# Antibody side chains at the surface of a Pseudomonas XRE regulator

The binder covers a mostly helical surface of an XRE family transcriptional regulator from Pseudomonas, where charged side chains surround hydrophobic patches beside a proline-rich tail.

Target sequence: MLQERLDLLKLAKPVRNQIDDLVRALNAASTRADLEREAEMQIALIGELESGRKVKPADVETLYIIFDDAVQARLQELPTAPRP

Starting antibody Fv: VH: QVQLVQSGAEVKKPGASVKVSCKASGYKRIRQYIHWVRQAPGQGLEWMGYIDLGDGETKYNEKFRGKATMTSDTSASTAYMELSSLRSDDTAVYYCARSLVQPETILYWGQGTTVTVSS VL: DIVMTQSPSTLSASVGDRVTITCKASQDIINYLAWYQQKPGKAPKLLISDASSLRSGVPSRFSGSGSGTEFTLTISSLQPDDFATYFCQQTLELPPTFGQGTKLEIK

Computed backbone of the complex, before any changes:
């Protein structure tokens, strides 16, 4: 799902490698606070790719949507509350 | 860059209405909850409600139901809040704000819009 | 609604001091508590989420602790940039509710 959506963008190899790092970090997140940090890192990287013109404007918006979906899916997999 | 940019300061007379805008820029997400929070002079923060920019769904703090009307223009990524029947105690700074992962955790804030209601 | 009560309302301190601010919830909110810093004329800035999780870019002298109904924000060595008003907010449920604020002033 996530990888298939990213494959459709046909991102340049250096860009795809940075995006794959975000995917690995997202999948490693174990708390809600981790997810918030990773979501901020996603926004930061995608913003840098946009500023450097490494990704087309339409693909920038698509990347934000893809990662928002992935963050929400990961959030549903995490415990709803930490133990005291 | 994630930014929420609000419309400029307003001065109104009692009985008038005001409409504040909040433009979300930098990215588009499926979940785009824009919160409105007010802060009267020298006071704390008071949540007024939110609107989902995606489908226009709203939730209001019951204190502000009937006073505030939240609307949106999804194509412009802009939320609006209209305050009706203004009174002097509606004088405040009105913030729009956006959550990132959890809707209850407010991460990004607009710069605030000062609304002054005086005779 | 969940009522959040902060203490003290005003705190006077000097650069280098350790300061603590307390936030009490009217019911068990587990660890669903955020801390914000607000400087005059500026919007609030999130410092800590989930009671103790420090936001990226926030200096390590800030820390949070607590669970259930009582929470603290600690600044281990106060800096000039830290003089501001601090708010807690419960993040467990809607409506989001805030403490009334603690103004941290230079002594």
């Amino acid at each position: 799902m996530l990888q298939e959506r990213l494959d459709l963008l046909k991102l340049a190899k250096p860009v795809r490698n940075q995006i794959d790092d975000l995917v690995r970090a997202l999948n490693a997140a174990s708390t809600r606070a981790d997810l918030e940090r990773e979501a901020e890192m996603q926004i930061a990287l995608i913003g840098e790719l946009e500023s450097g013109r490494k990704v087309k404007p339409a693909d920038v918006e698509t990347l934000y949507i893809i990662f928002d979906d992935a963050v929400q899916a990961r959030l549903q997999e995490l415990p709803t509350a930490p133990r005291p | 860059q994630v930014q929420l940019v609000q419309s400029g300061a307003e001065v109104k007379k009692p009985g008038a209405s005001v409409k504040v805008s909040c433009k979300a820029s930098g990215y588009k997400r499926i979940r785009q909850y824009i919160h409105w929070v007010r802060q009267a002079p020298g006071q704390g923060l008071e949540w007024m409600g939110y609107i989902d920019l995606g489908d226009g769904e709203t939730k209001y703090n019951e204190k502000f139901r009937g006073k505030a009307t939240m609307t949106s223009d999804t194509s412009a990524s802009t939320a609006y809040m209209e305050l009706s029947s203004l009174r002097s105690d509606d004088t405040a700074v009105y913030y729009c704000a956006r959550s990132l992962v959890q809707p209850e955790t407010i991460l990004y804030w607009g710069q605030g819009t000062t609304v002054t209601v005086s005779s | 609604d969940i009522v959040m009560t902060q203490s003290p309302s005003t705190l006077s301190a000097s650069v280098g001091d350790r300061v603590t601010i307390t936030c009490k919830a009217s019911q068990d909110i587990i660890n669903y508590l955020a801390w914000y810093q607000q400087k005059p004329g500026k919007a609030p800035k999130l410092l800590i989420s989930d009671a103790s999780s420090l936001r990226s870019g926030v200096p390590s002298r800030f820390s949070g602790s607590g669970s259930g109904t009582e929470f603290t924000l600690t600044i281990s060595s106060l800096q000039p940039d830290d003089f501001a008003t601090y708010f807690c907010q419960q993040t467990l449920e809607l409506p989001p509710t805030f403490g009334q604020g603690t103004k941290l002033e230079i002594k």

All structures and binding outcomes here come from computational prediction, and none is measured. Numbering runs sequentially along each chain and does not follow an antibody numbering scheme.

At the start, heavy-chain CDR-H3 lies against the target helices, and CDR-H1 reaches target I43, Y64 and D68. The light chain touches the tail and forms salt bridges with target R32 and E40. Each variant is built on the running best and compared with it.

## CDR-H3 against the helices

The first variant combines heavy-chain E104->W with light-chain N31->V and is predicted to bind more tightly than the start. The glutamate has no steady partner, whereas tryptophan lies against target R32, E36 and L75. Replacing an acid near E36 with a broad ring plausibly helps, though the edits are not tested separately. The light-chain valine loses the asparagine's contact with target P82. Both edits carry forward.

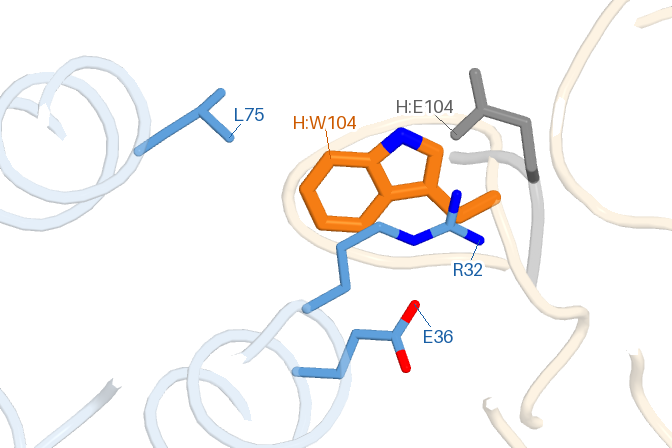
Heavy-chain E104->W by target R32, E36 and L75, with the old binder laid onto the new pose, the old side chain gray, the new one orange and target residues blue. Dashes in these pictures mark polar contacts in a single prediction; only those that persist from model to model count as bonds in the text.

With heavy-chain V101->L and W104->G, predicted binding is tighter. Valine touches target V71 and makes a backbone hydrogen bond to Q72, while the longer leucine lacks that bond but spans E36, V71 and L75. Glycine only grazes target R32 and E36, and neighboring heavy-chain P103 gains a backbone hydrogen bond to R32. Leucine's reach and glycine's flexibility may together outweigh the lost ring. This becomes the running best.

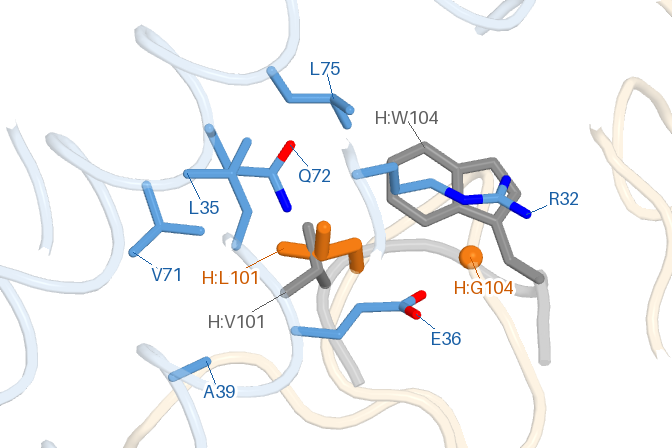
Heavy-chain V101->L and W104->G among target R32, E36, V71, Q72 and L75.

Heavy-chain P103->L plus light-chain D50->W is predicted to bind much more weakly. Leucine touches target R32 but gives up proline's backbone hydrogen bond to it, along with packing on P82, R83 and P84. Tryptophan contacts target A33, E36 and R37 and hydrogen-bonds to E36, yet cannot replace aspartate's salt bridge to R32. Losing polar partners for that arginine is a likely cost, and neither edit is kept.

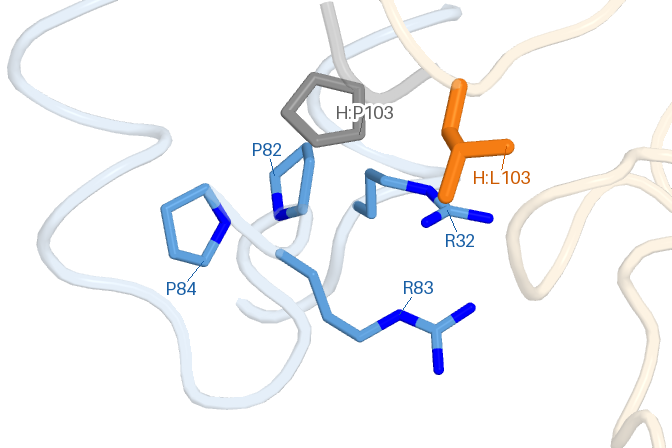
Heavy-chain P103->L beside target R32, P82, R83 and P84.

## The acidic helix faces and their edges

Pairing heavy-chain L107->Y with light-chain S49->K makes predicted binding far weaker. In the running best, the leucine rests on target E40, and the framework serine just brushes A33 and E36. The variant has no reliable placement on the target, so crowding by the larger side chains is only a guess. Both edits are dropped.

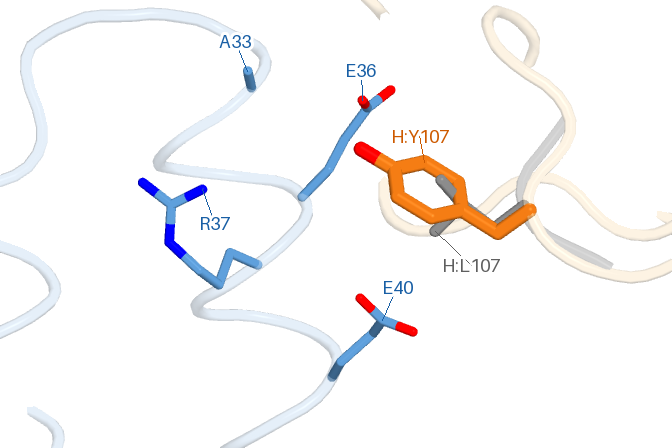
Heavy-chain L107->Y near target A33, E36, R37 and E40, with the variant laid onto the earlier pose.

The variant carrying heavy-chain K28->D and L107->V is also predicted to bind much more weakly. The CDR-H1 lysine forms a salt bridge with target E50 and leans on Y64, while aspartate holds neither. The shorter valine loses target E40, the pose shifts, and heavy-chain L100 leaves target I43. Charge reversal near an acidic surface, lost packing or both could be responsible. The running best stands.

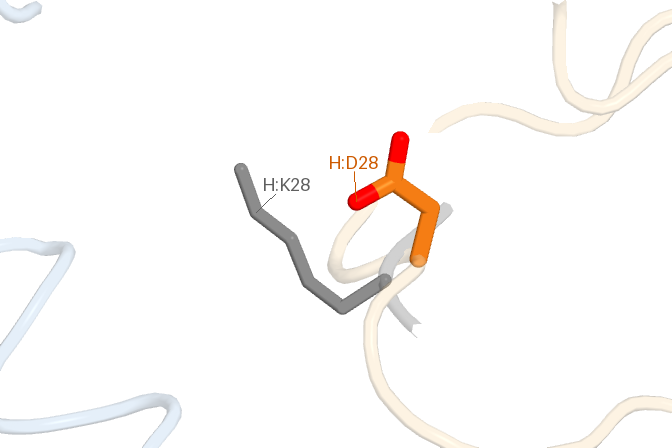
Heavy-chain K28->D, with the old binder laid onto the new pose and no target residue near enough to draw.

Heavy-chain R29->L and D55->N leave predicted binding about the same. The arginine only skims target Y64 in this running best, and leucine finds a hydrophobic partner in I43 without an evident net benefit. Heavy-chain position 55, in CDR-H2, has no lasting target contact with either side chain. The edits are not adopted.

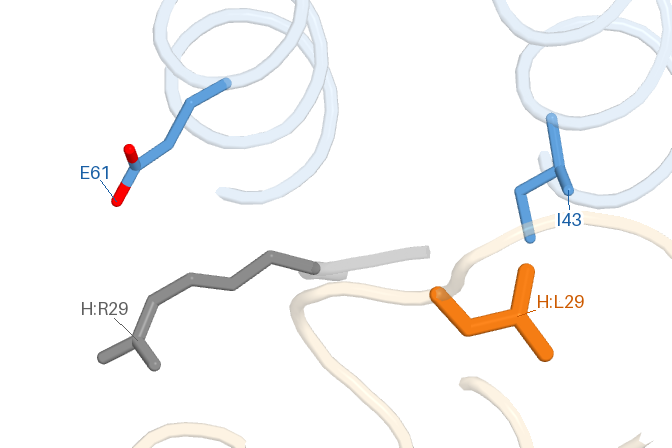
Heavy-chain R29->L with target I43 and E61.

Next come heavy-chain Q102->G and light-chain L94->T, and the Fv is predicted to bind far more weakly. Glutamine makes only glancing contact with target Q72 and L75, and the leucine has no steady contact, yet the variant finds no dependable pose. The contacts do not explain this, although another glycine might loosen CDR-H3 too much. Neither edit stays.

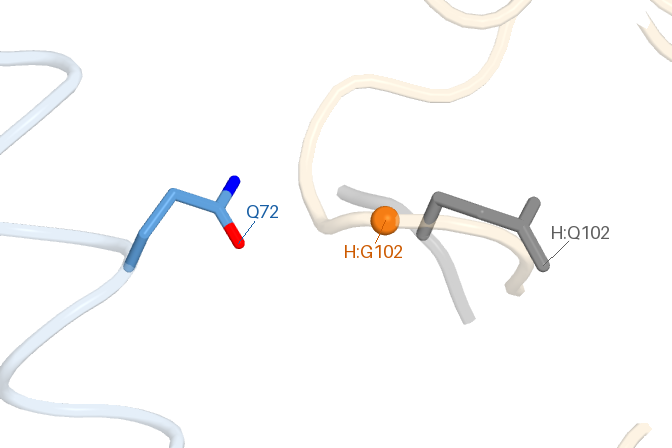
Heavy-chain Q102->G beside target Q72.

## Where CDR-H3 meets CDR-L2

Much weaker binding is predicted for heavy-chain L107->Y with light-chain D50->Y. The edits replace the leucine against target E40 and the aspartate that pairs with target R32 and hydrogen-bonds to the A33 backbone. The new pose is too uncertain to read, but tyrosine is bulkier than either residue and cannot supply the negative charge. The running best is unchanged.

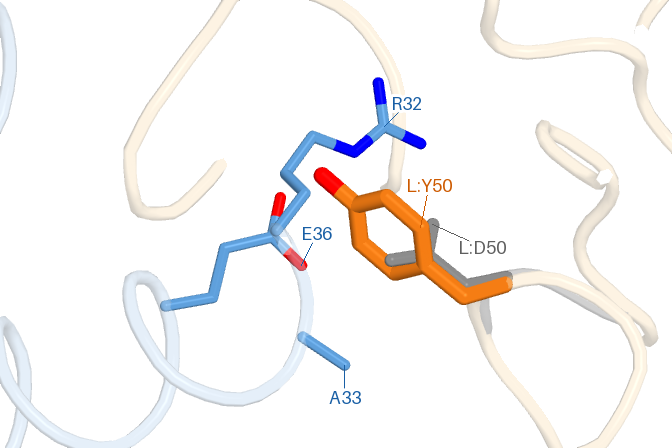
Light-chain D50->Y near target R32, A33 and E36, with the variant laid onto the earlier pose.

Heavy-chain L101->I with T105->S is predicted to bind about as tightly as the running best. Isoleucine keeps target E36 and L75 while trading V71 for R32. Serine retains the backbone hydrogen bond to target E36 but loses threonine's side-chain bond. Meanwhile, heavy-chain K28 switches its salt bridge from target E50 to E61. These conservative edits appear tolerated together, but are not carried forward.

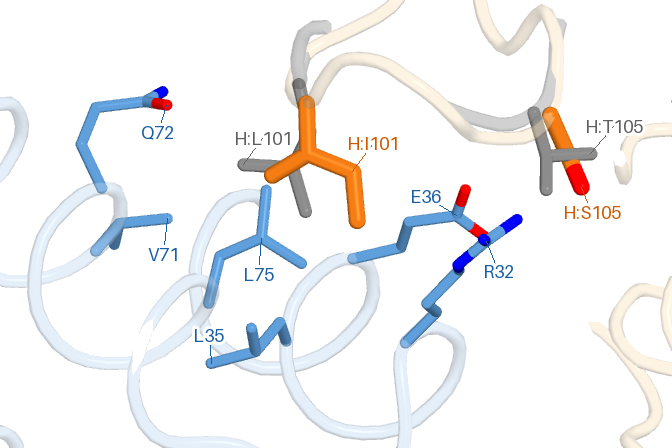
Heavy-chain L101->I and T105->S among target R32, E36, V71 and L75.

For heavy-chain G104->E and light-chain S49->N, the prediction is far weaker binding. Both original residues are small and sit at the fringe of target E36, and no trustworthy pose emerges after the change. Glutamate could repel E36, but the starting design docks with that same glutamate, so the asparagine or the altered loop context may matter too. The pair is discarded.

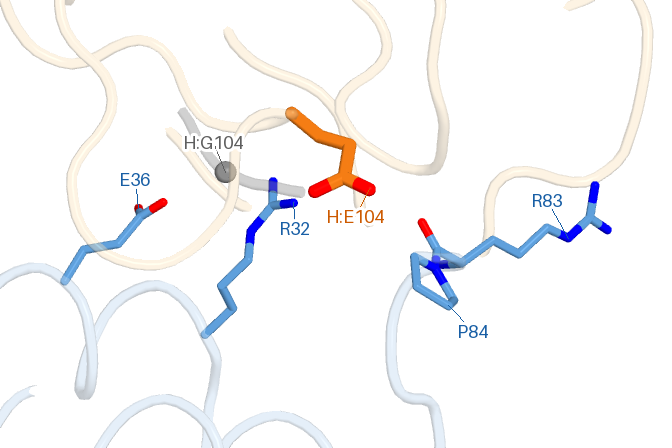
Heavy-chain G104->E near target R32, E36, R83 and P84, with the variant laid onto the earlier pose.

Light-chain V31->N and S53->T give a variant predicted to bind more tightly. Position 31 returns to its starting residue, with no steady contact before or after the edit. Threonine settles against target A33, which serine scarcely reaches, so its extra methyl group is a plausible contributor. Elsewhere, light-chain D50 gains a hydrogen bond to the target R32 backbone and light-chain L92 meets target T80, while heavy-chain P103 loses its bond to R32. This is the new running best.

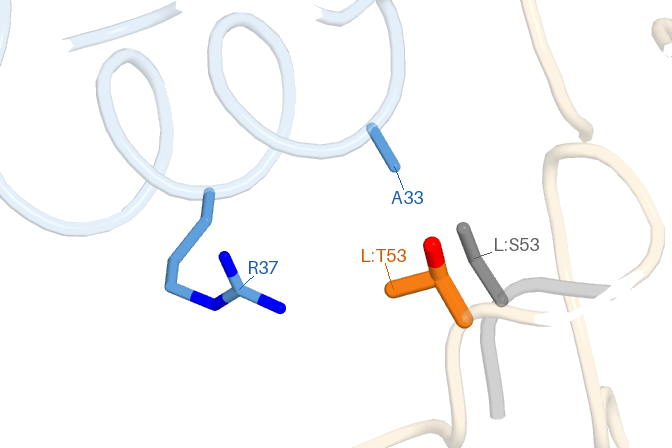
Light-chain S53->T beside target A33 and R37.

## The outer loops and the flank of CDR-H3

Heavy-chain R29->E together with light-chain I30->L is predicted to bind much more weakly. In the current running best, the arginine lies on target I43 and forms a salt bridge with D68. Glutamate loses both and puts a negative charge beside target E61. The light-chain leucine also loses isoleucine's packing on target P79 and A81. Repulsion and a poorer fit to the tail may each contribute, and both edits are left behind.

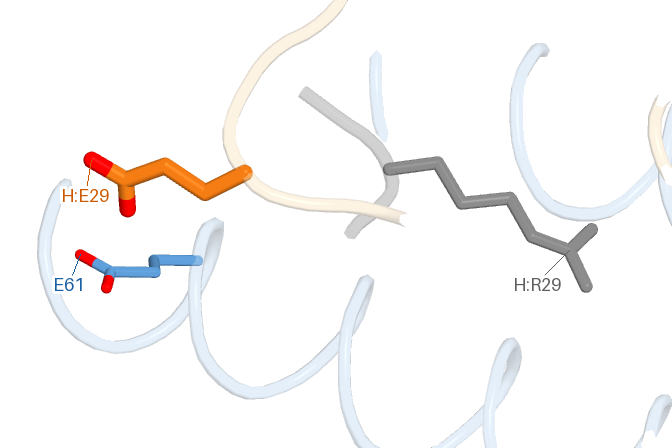
Heavy-chain R29->E beside target E61, with the old binder laid onto the new pose.

Combining heavy-chain L107->W with light-chain S49->G weakens predicted binding sharply. Tryptophan keeps target E40 and adds packing and a hydrogen bond to E36, while glycine loses serine's faint contacts. However, heavy-chain L100 comes off target I43, light-chain D50 loses its bond to the target R32 backbone, and light-chain L92 leaves target T80. The ring may gain local contact at the expense of the wider fit. The variant is set aside.

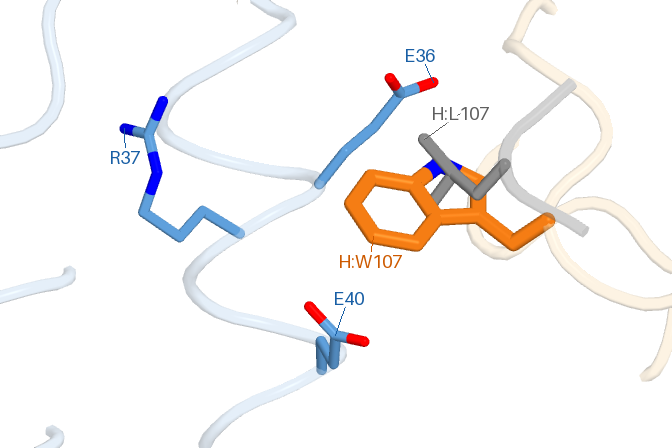
Heavy-chain L107->W with target E36, R37 and E40.

With heavy-chain R29->L and L107->H, the Fv is predicted to bind far more weakly. Leucine keeps neither of arginine's partners, target I43 and D68, and histidine touches target E36 instead of E40. Heavy-chain L100 and light-chain D50 and L92 lose the same contacts as in the preceding variant. The earlier tolerance of R29->L points toward histidine as the problem, although the arginine is more engaged in this background. Neither edit is retained.

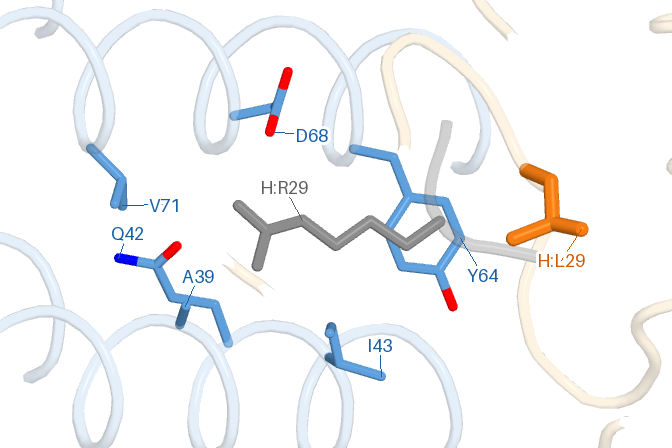
Heavy-chain R29->L with nearby target residues including I43, Y64 and D68.

Heavy-chain G104->L plus light-chain L54->E is predicted to bind much more weakly. Glycine lightly touches target R32 and E36, the light-chain leucine has no stable contact, and the variant cannot be placed with confidence. Bulk alone is an incomplete explanation, since an earlier design accommodates tryptophan at heavy-chain 104. Lost loop flexibility or the added charge may matter. The running best holds.

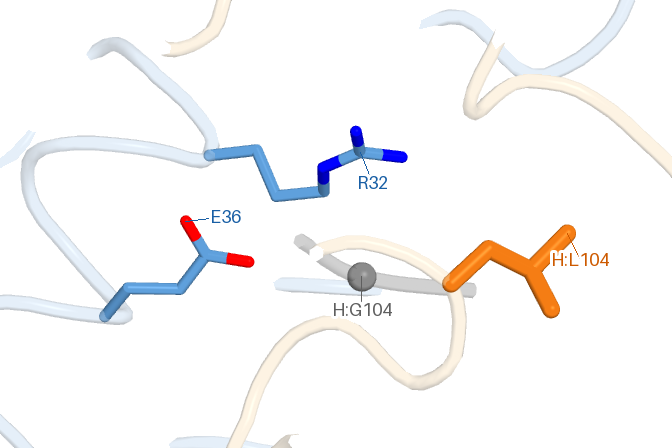
Heavy-chain G104->L near target R32 and E36, with the variant laid onto the earlier pose.

## The whole interface

The overall best differs from the start by heavy-chain V101->L and E104->G and light-chain S53->T. It is predicted to bind far more tightly than the start, with a confidently modelled interface.

Final sequence: VH: QVQLVQSGAEVKKPGASVKVSCKASGYKRIRQYIHWVRQAPGQGLEWMGYIDLGDGETKYNEKFRGKATMTSDTSASTAYMELSSLRSDDTAVYYCARSLLQPGTILYWGQGTTVTVSS VL: DIVMTQSPSTLSASVGDRVTITCKASQDIINYLAWYQQKPGKAPKLLISDASTLRSGVPSRFSGSGSGTEFTLTISSLQPDDFATYFCQQTLELPPTFGQGTKLEIK

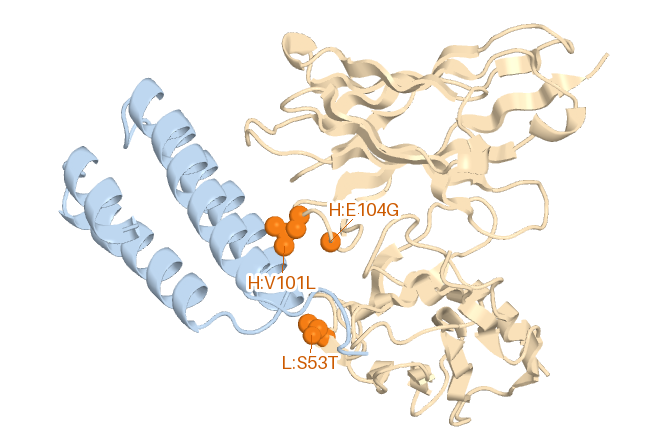
The final complex, with the target pale blue, the binder pale orange and side chains that differ from the start as orange spheres.

The predictions favor an aliphatic center, with heavy-chain L100 against target A39, E40 and I43, and heavy-chain L101 against L35, E36 and L75. Isoleucine also appears acceptable at 101. Nearby, they favor glycine at heavy-chain 104 and leucine at 107.

Around that center, they favor complementary charges and hydrogen bonds. Light-chain D50 and T91 hold target R32, heavy-chain T105 bonds to target E36, and heavy-chain Y108 and light-chain R55 meet target E40. Heavy-chain R29 and R31 pair with target D68. Light-chain T53 adds compact packing on target A33, while light-chain I30, Y32 and L92 hold the tail.

Because every variant carries paired edits, cautions about single positions remain inferences. The predictions argue against acids at heavy-chain 28 and 29, aromatics in place of light-chain D50, and replacing heavy-chain Q102, P103 or L107 or light-chain S49, even when the replacement makes new contacts.